# Tuning an antibody Fv against a bacterial DUF2007 domain-containing protein

Target, a DUF2007 domain-containing protein: MIEVFSTYSPGDIAVIKSVLDGEGLPYFFSGENISLMIAAGAYARLLVPDDQAGRVRDILQEMGFLKK

Starting Fv, numbered sequentially along each chain: VH: EVQLVESGGGLVQPGGSLRLSCAASGFTVSTNLMHWVRQAPGKGLEWVASILAILDKTYYADSVKGRFTISADTSKNTAYLQMNSLRAEDTAVYYCARSGGGAFAYWGQGTLVTVSS VL: DIQMTQSPSSLSASVGDRVTITCRASQRSSSLNYVAWYQQKPGKAPKLLIYSATTLQSGVPSRFSGSRSGTDFTLTISSLQPEDFATYYCQQQRFLRGATFGQGTKVEIK

Here is the predicted structure of the unmutated complex.
């Protein structure tokens, strides 16, 4: 599993989960505890299998979460 | 379980307009990548447009850019293709499709659009 | 944009024949991990056969297989059956930036 994205936004997490679920792509958000994100300034990290990272990065770029 | 039903096809004169609908059931349109794909009589498949409605992102083939608009109504779980300035070469069966993992596993039955004088 | 060049445009074959259809992408891309193959019969919507270049869709007979070598993709029917006379398309998809289909290969009875 490698990290492909990180965010402080619970809204971003919800949207990304919905899209990746619809694509049937495996993922894991590490550190998505909303209380910790608000209180400690922590961020959630999107982890994906290494062989899916290119596809997920392309999707995130097209969604506007990553720069080209 | 997953179903896509196209409607709105018909005969229209060149320069005219037509709106196609794709009613979906068994999944939520707004969080899934939706497409229109067309096939002229006796010809191959041509991708036309895609939408990811939750982010208001749309993309079009060069052949239809500026004339066609893909949209969705989340309350009706329906995608649309507004076709303006229609030309004879737009004559085709129009399919609605949902993709996932880079493949179109779900297709509607198609609706025929004929552009003729 | 990635063009998918499919060959042959048509072929004639007999029941029991091994049939091979090829598709070449115009350039390398991560989207080529997700090349798909479809079967279409007259008056029907396309049916997914192979996804992710090599994975057989559920419910598709095992006589269908997909393979990849670089930018070259192959659909093989190991022993052609009467119901396999149809038109076949390869396809790649970038997530939002659209899809490109091959021109199609019509498989006809000899």
């Amino acid at each position: 599993m490698i990290e492909v994205f990180s965010t402080y936004s619970p809204g971003d997490i919800a949207v990304i989960k919905s899209v990746l679920d619809g694509e049937g792509l495996p993922y894991f958000f590490s550190g998505e505890n909303i209380s910790l994100m608000i209180a400690a300034g922590a961020y959630a990290r999107l982890l994906v299998p290494d062989d899916q990272a290119g596809r997920v990065r392309d999707i995130l770029q097209e969604m506007g979460f990553l720069k080209k | 379980e997953v179903q896509l039903v196209e409607s709105g096809g018909g005969l229209v004169q060149p320069g005219g307009s037509l709106r196609l609908s794709c009613a979906a059931s068994g999944f939520t349109v707004s969080t899934n990548l939706m497409h229109w794909v067309r096939q002229a009589p006796g010809k191959g498949l041509e991708w036309v447009a895609s939408i990811l409605a939750i982010l208001d992102k749309t993309y079009y083939a060069d052949s239809v850019k500026g004339r066609f608009t893909i949209s969705a109504d989340t309350s009706k779980n329906t995608a649309y293709l507004q076709m303006n300035s229609l030309r004879a070469e737009d004559t085709a069966v129009y399919y609605c499709a949902r993709s996932g993992g880079g493949a179109f596993a779900y297709w509607g039955q198609g609706t025929l659009v004929t552009v003729s004088s | 944009d990635i063009q998918m060049t499919q060959s042959p445009s048509s072929l004639s074959a007999s029941v029991g024949d091994r049939v091979t259809i090829t598709c070449r992408a115009s350039q390398r891309s991560s989207s080529l991990n997700y090349v798909a193959w479809y079967q279409q019969k007259p008056g029907k919507a396309p049916k997914l056969l192979i996804y992710s270049a090599t994975t057989l869709q559920s419910g598709v007979p095992s006589r269908f297989s997909g393979s990849r070598s670089g930018t070259d993709f192959t659909l093989t029917i190991s022993s052609l059956q009467p119901e396999d006379f149809a038109t076949y398309y390869c396809q790649q998809q970038r997530f939002l930036r659209g899809a490109t289909f091959g021109q199609g290969t019509k498989v006809e009875i000899k």

All structures and outcomes here are computed rather than measured, so real binding may differ.

## Heavy-chain L33T and light-chain R94Y

The starting design, our first baseline, cannot be placed reliably on the target, so heavy-chain L33 and light-chain R94 have no known partners. Swapping them for threonine and tyrosine is predicted to leave affinity about the same. The mutant's position is just as uncertain, and the baseline stays.

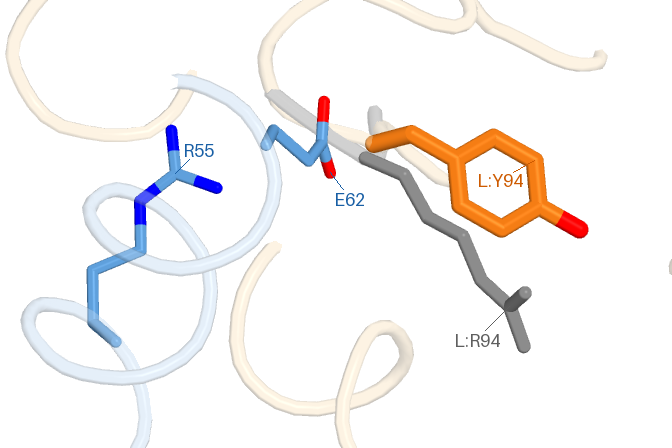
Light-chain R94Y with target R55 and E62; close-ups show old side chains in gray, new ones in orange and target residues in blue. Only one of the repeated predictions is pictured each time, with dashes for its possible hydrogen bonds; some don't hold up in repeat predictions, and the text doesn't count them.

## Heavy-chain S99L/G101L

Leucines replace two small CDR-H3 residues whose contacts are undefined. This mutant is predicted to bind more weakly and is set aside. It also lacks a dependable placement, so contacts cannot explain the loss.

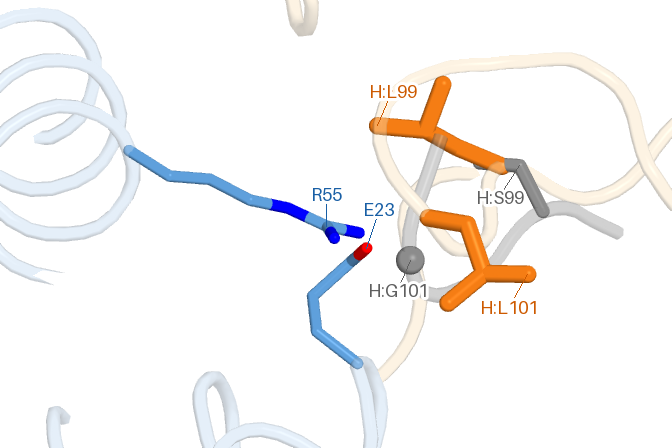
Heavy-chain S99L/G101L with target E23 and R55.

## Heavy-chain S99N and light-chain L96I

Heavy-chain S99 becomes asparagine and light-chain L96, in CDR-L3, becomes isoleucine; neither has an assigned partner beforehand. The pair is predicted to be tolerated, with no clear gain. Heavy-chain N99 hydrogen-bonds to target E23 and light-chain I96 rests against target E62, but the swaps are not kept.

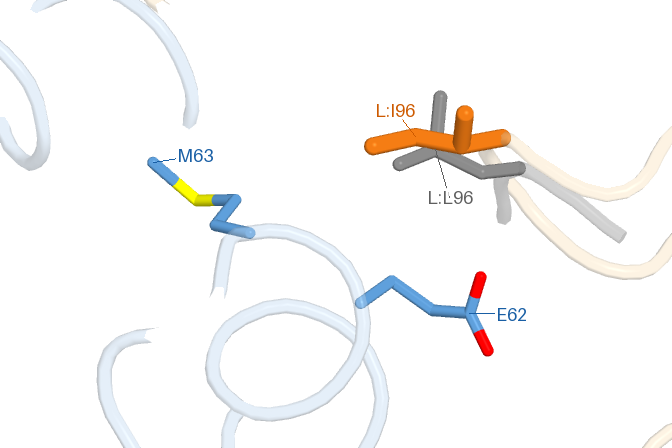
Light-chain L96I with target E62 and M63.

## Heavy-chain N32D/G100R

This mutant puts charges at N32 in CDR-H1 and G100 in CDR-H3, both without defined contacts. It is expected to be a stronger binder and becomes the baseline.

Heavy-chain R100 lies against target G22, while heavy-chain D32 finds no consistent partner. Arginine may suit this helix end, where acidic target D21 and E23 flank G22, though either swap could be responsible.

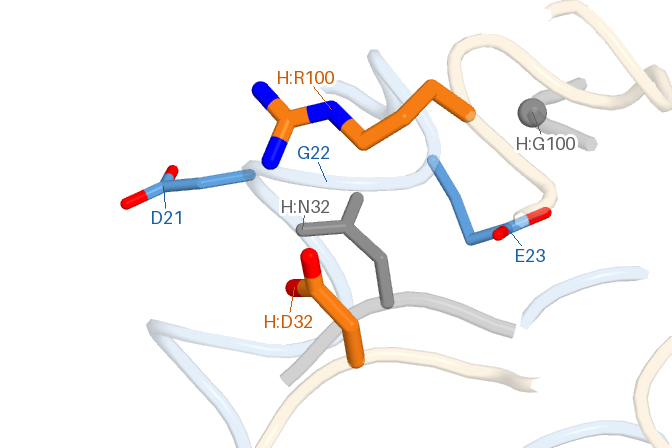
Heavy-chain N32D/G100R with target D21, G22 and E23.

## Heavy-chain G101N/G102S

In CDR-H3, G101 forms a backbone-to-backbone hydrogen bond with target G22, and G102 only grazes target E23 and R55. With asparagine and serine in their places, the Fv is predicted to bind far more tightly, and both swaps carry forward.

Heavy-chain N101 keeps the backbone bond. Heavy-chain S102 hydrogen-bonds to the backbone and side chain of target E23, and to target R55. Light-chain Y34 now meets target L25, and light-chain Q93 bonds to target R55. Serine's small hydroxyl-bearing side chain plausibly fits this polar site, and replacing glycines may also steady the loop.

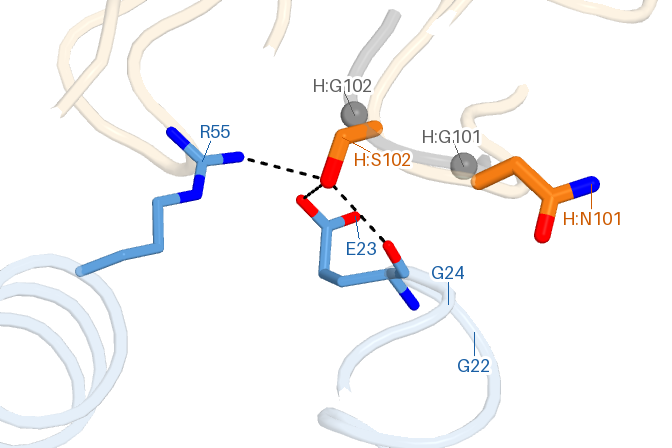
Heavy-chain G101N/G102S with target G22, E23, G24 and R55.

## Heavy-chain Y59K/R100L

Y59 in CDR-H2 has no lasting target contact, while heavy-chain R100 brushes target D21 and G22. Changing them to lysine and leucine is expected to reduce affinity, so the baseline stands.

Heavy-chain L100 sits against target G22, but hydrogen bonds disappear between light-chain Q93 and target R55, and between light-chain L96 and target E62. Removing a positive charge near acidic residues may shift the fit.

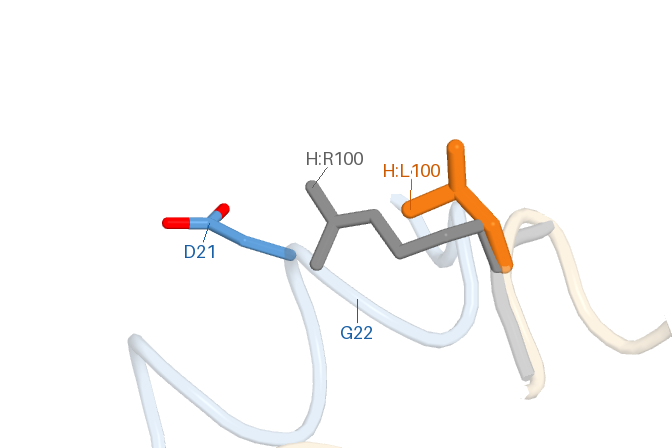
Heavy-chain R100L with target D21 and G22.

## Heavy-chain D56G and light-chain N33S

Glycine replaces heavy-chain D56, a CDR-H2 residue with no regular partner, and serine replaces light-chain N33, which skims target D51 from CDR-L1. Predicted affinity is essentially unchanged, and the baseline stays.

Neither new residue engages the target, which suggests that both positions are peripheral. Light-chain R97 comes near the similarly charged target K68 without an evident net cost.

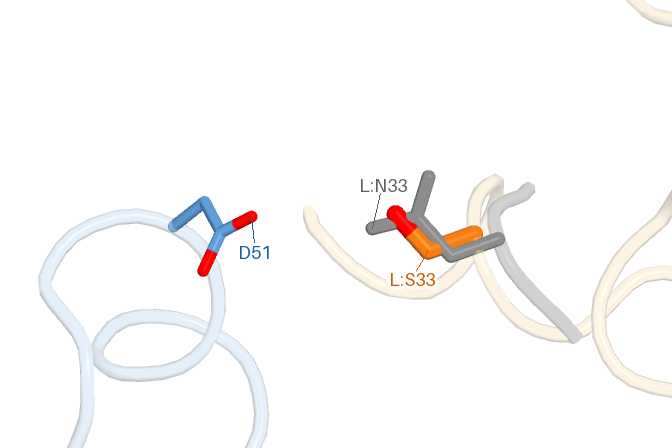
Light-chain N33S with target D51.

## Heavy-chain I54L/N101F

Heavy-chain I54 leans on target V15 from CDR-H2, and heavy-chain N101 bonds to the backbone of target G22. The leucine and phenylalanine mutant is expected to be a weaker binder and is dropped.

Both contacts survive, and the new ring adds contact with target E23 and G24. However, heavy-chain S102 loses its bonds to the backbone of target E23, despite gaining another to that residue, and light-chain Y34 leaves target L25. The bulky ring may disturb its neighbors more than its added packing repays.

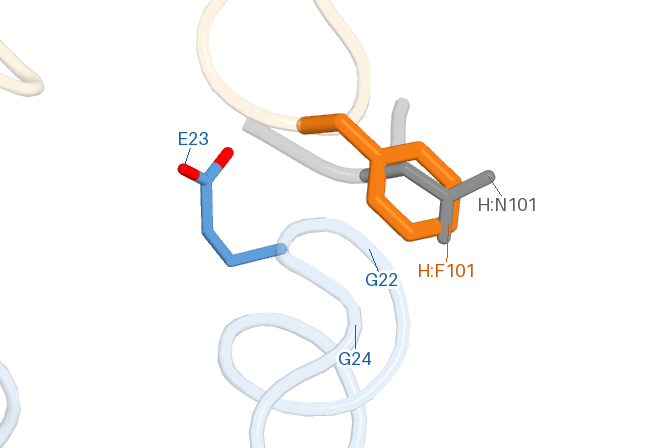
Heavy-chain N101F with target G22, E23 and G24.

## Heavy-chain K57H/R100Y

K57 in CDR-H2 lightly touches target E62, M63 and G64, as heavy-chain R100 does target D21 and G22. Introducing histidine and tyrosine is predicted to be damaging, and neither is kept.

Heavy-chain H57 bonds to the backbone of target E62 and meets target M63, while heavy-chain Y100 and T31 contact target G22 and S18, respectively. Yet heavy-chain L55 parts from target V15, and light-chain F95 from target M63. The lost hydrophobic packing or the missing arginine may outweigh the gains.

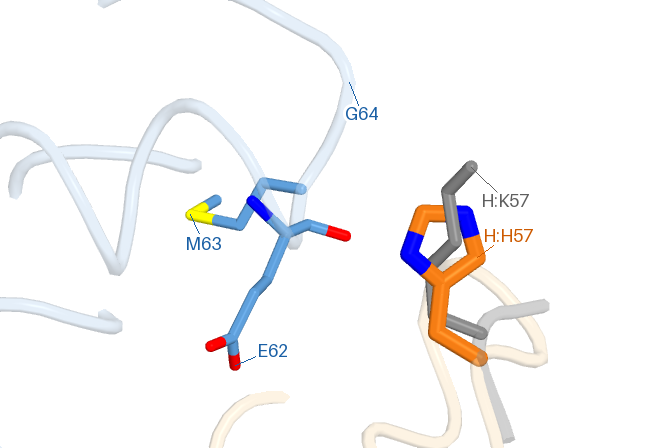
Heavy-chain K57H with target E62, M63 and G64.

## Heavy-chain L55S/N101G

Heavy-chain L55, nestled against target V15 and M63, becomes serine. Heavy-chain N101, backbone-bonded to target G22, returns to glycine. The mutant is predicted to bind far more weakly and is discarded.

It no longer settles reliably on the target. Serine offers little to a hydrophobic patch, and glycine may loosen CDR-H3, so both could contribute.

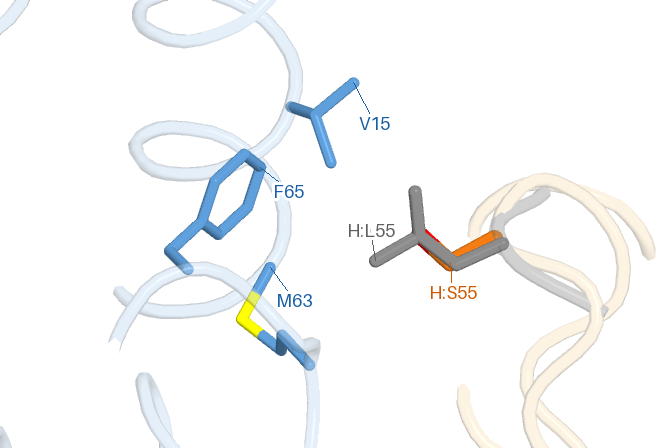
Heavy-chain L55S, overlaid on the baseline pose, with target V15, M63 and F65.

## Heavy-chain S102Y and light-chain F95H

Heavy-chain S102 hydrogen-bonds to target E23 and R55, while light-chain F95, in CDR-L3, sits among target V19, E23, I59, E62 and M63. Swapping in tyrosine and histidine is expected to reduce affinity sharply, leaving the baseline in place.

No trustworthy complex emerges. Tyrosine may be too large for the serine's site, and histidine too polar for the phenylalanine's.

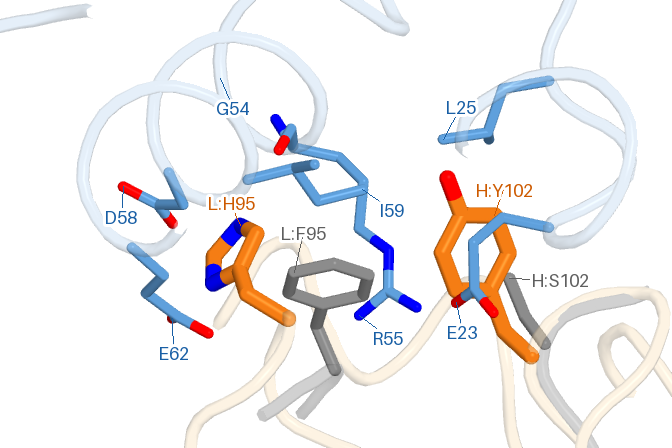
Heavy-chain S102Y and light-chain F95H, overlaid on the baseline pose, with target E23, L25, R55, I59 and E62.

## Heavy-chain Y59D and light-chain F95H

Histidine again replaces light-chain F95 between the target's helices, now with aspartate replacing the unengaged heavy-chain Y59. A much weaker binder is predicted, and the pair is rejected.

The mutant's placement is uncertain. Losing the phenylalanine's hydrophobic contacts is the likelier cause, although an added negative charge could also be unfavorable near this acidic surface.

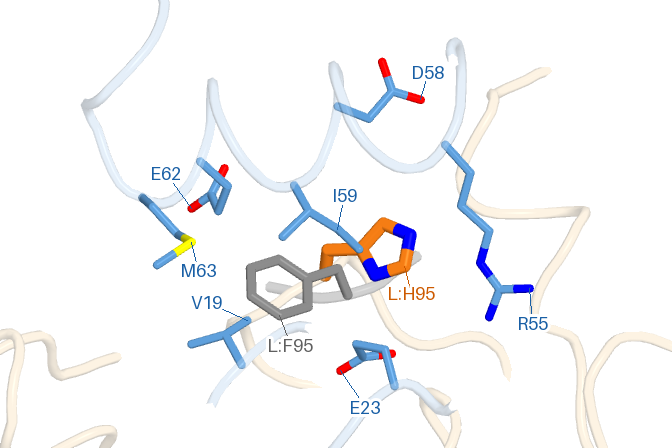
Light-chain F95H with target V19, E23, I59, E62 and M63.

## Heavy-chain L52R/S102A

L52 in CDR-H2 covers target V19 and M63, and heavy-chain S102 bonds to target E23 and R55. Their swap to arginine and alanine is predicted to be severely damaging, so the baseline holds.

New contacts cannot be assigned with confidence. Arginine would bring bulk and charge to a hydrophobic patch, while alanine lacks serine's hydroxyl; either might undo the interface.

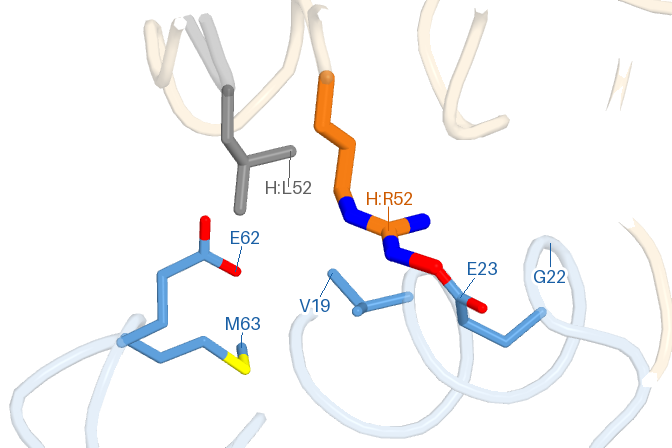
Heavy-chain L52R with target V19, G22, E23, E62 and M63.

## Heavy-chain Y59K/S102Y

Lysine replaces heavy-chain Y59, which has no stable partner, and tyrosine replaces heavy-chain S102 beside target E23 and R55. This mutant is predicted to bind much more weakly and is not retained.

Its binding mode is unresolved. Every mutant that removes this serine fares poorly, which points to a need for a small polar residue, though each carries a second swap.

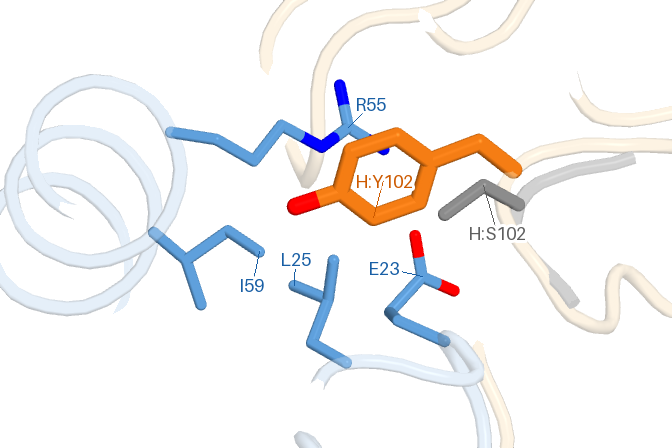
Heavy-chain S102Y, overlaid on the baseline pose, with target E23, L25, R55 and I59.

## Heavy-chain I54V/D56G

In CDR-H2, I54 contacts target V15 and D56 has no persistent partner. Trimming them to valine and glycine is expected to enhance affinity, and this mutant becomes the baseline.

Heavy-chain V54 still meets target V15, and heavy-chain T31 gains contact with target S18. A smaller, less acidic loop may seat more comfortably. D56G was part of a neutral pair earlier, hinting that the valine or the combination matters, but neither swap is tested alone.

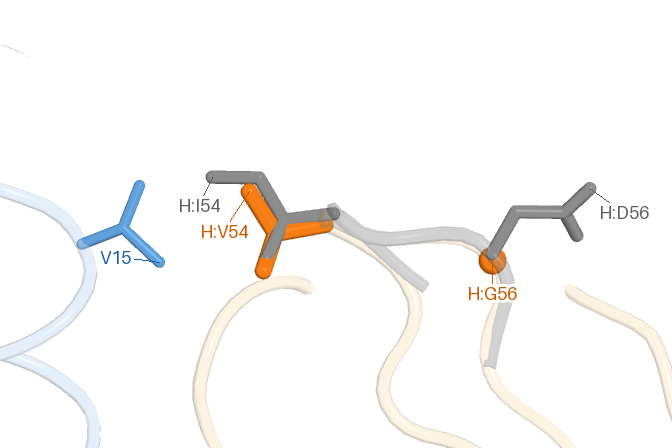
Heavy-chain I54V/D56G with target V15.

## Heavy-chain N101G and light-chain Y34N

Heavy-chain N101 bonds to the backbone of target G22. Light-chain Y34, in CDR-L1, lies against target L25 and R55 and hydrogen-bonds to target Q52. With glycine and asparagine here, the Fv is expected to be a far weaker binder, and the swaps are dropped.

Heavy-chain G101 keeps its bond, but light-chain N34 scarcely reaches target R55. Heavy-chain S102 releases the backbone of target E23, and the light-chain Q93 backbone releases target R55. New contacts with target D58, M63 and F65 apparently cannot offset the missing ring and a possibly looser CDR-H3.

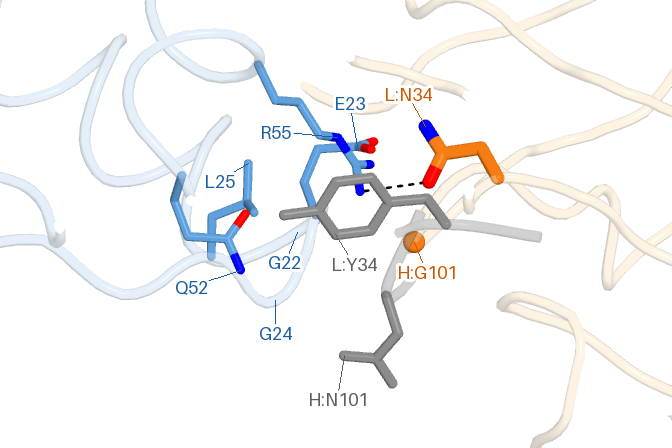
Heavy-chain N101G and light-chain Y34N with target G22, E23, L25, Q52 and R55.

## Heavy-chain R100L and light-chain S30T

Heavy-chain R100 rests on target G22, and light-chain S30 in CDR-L1 makes glancing contact with target G54, R55 and D58. Leucine and threonine in their places are expected to reduce affinity greatly, so the baseline remains.

Heavy-chain L100 still meets target G22, and light-chain T30 hydrogen-bonds to target D58. However, heavy-chain T31 loses target S18, and heavy-chain S102 loses the backbone of target E23. As in the other mutants that remove this arginine, contacts fail elsewhere, suggesting that it helps position the Fv.

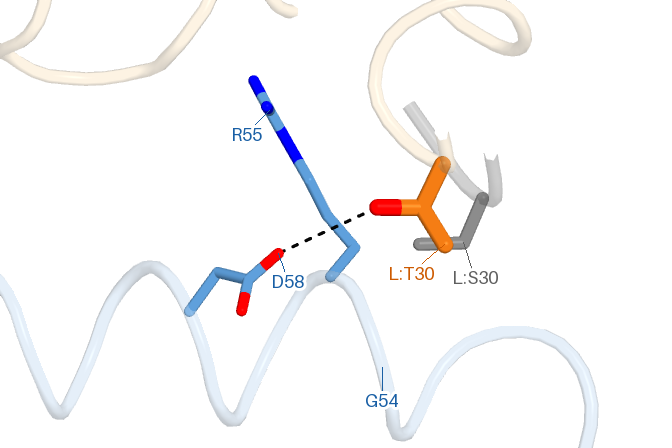
Light-chain S30T with target G54, R55 and D58.

## Light-chain Y34W/L96R

Light-chain Y34 engages target L25, Q52 and R55, while light-chain L96 touches target E62 and bonds to it through its own backbone. Swapping them for tryptophan and arginine is predicted to be highly damaging, and neither is adopted.

The mutant has no reliable placement. The larger side chains may crowd their sites, even though arginine's charge would seem to complement target E62.

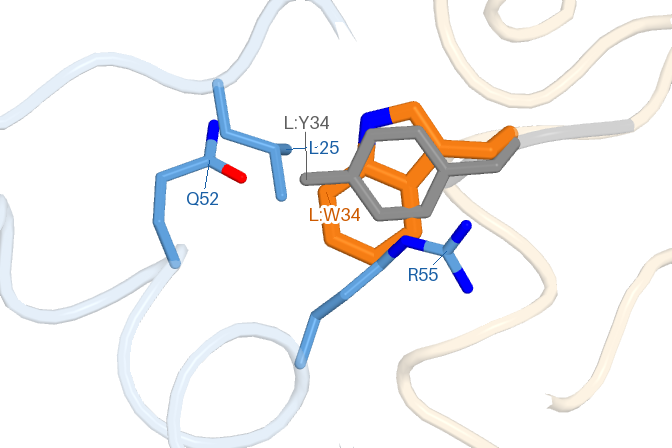
Light-chain Y34W, overlaid on the baseline pose, with target L25, Q52 and R55.

## The final design and what the target favors

The best design carries heavy-chain N32D/I54V/D56G/G100R/G101N/G102S with an unchanged light chain. It is predicted to bind far more tightly than the start, with moderate confidence in the modelled interface.

Final sequence: VH: EVQLVESGGGLVQPGGSLRLSCAASGFTVSTDLMHWVRQAPGKGLEWVASILAVLGKTYYADSVKGRFTISADTSKNTAYLQMNSLRAEDTAVYYCARSRNSAFAYWGQGTLVTVSS VL: DIQMTQSPSSLSASVGDRVTITCRASQRSSSLNYVAWYQQKPGKAPKLLIYSATTLQSGVPSRFSGSRSGTDFTLTISSLQPEDFATYYCQQQRFLRGATFGQGTKVEIK

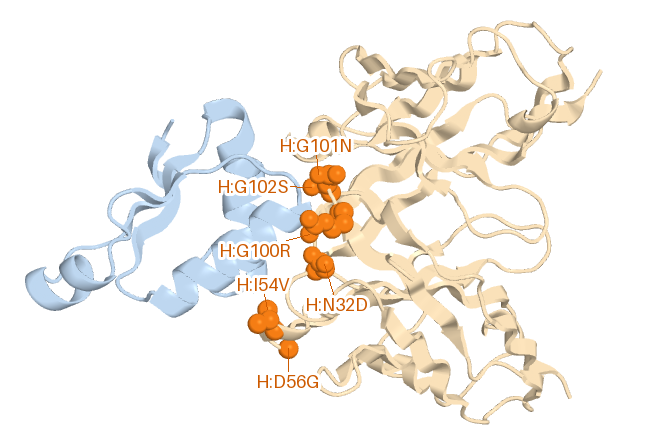
The final complex, with the target in pale blue, the binder in pale orange and side chains that differ from the start as orange spheres.

The predictions favor a CDR-H3 that hydrogen-bonds to the helix end at target G22 and E23. Its preferred residues are a positively charged heavy-chain R100, a modestly sized polar N101, and a small hydroxyl-bearing S102 that also reaches target R55.

Over target V15, V19 and M63, they favor aliphatic side chains at heavy-chain 52, 54 and 55, with heavy-chain T31 alongside at target S18 and V19. Light-chain F95 supplies a nonpolar ring between the helices, and light-chain Y34 combines packing against target L25 and R55 with a bond to target Q52. Light-chain Q93 bonds to target R55, while light-chain L96 and R97 hold target E62, the arginine through a salt bridge.

Because the swaps come in pairs, these preferences are inferences. The predictions argue against polar or charged replacements at the hydrophobic contacts, and against leucine or tyrosine at heavy-chain 100, glycine or phenylalanine at 101, and alanine or tyrosine at 102. They also discourage resizing light-chain Y34, and gaining a peripheral contact at the expense of the central hydrogen bonds or hydrophobic packing.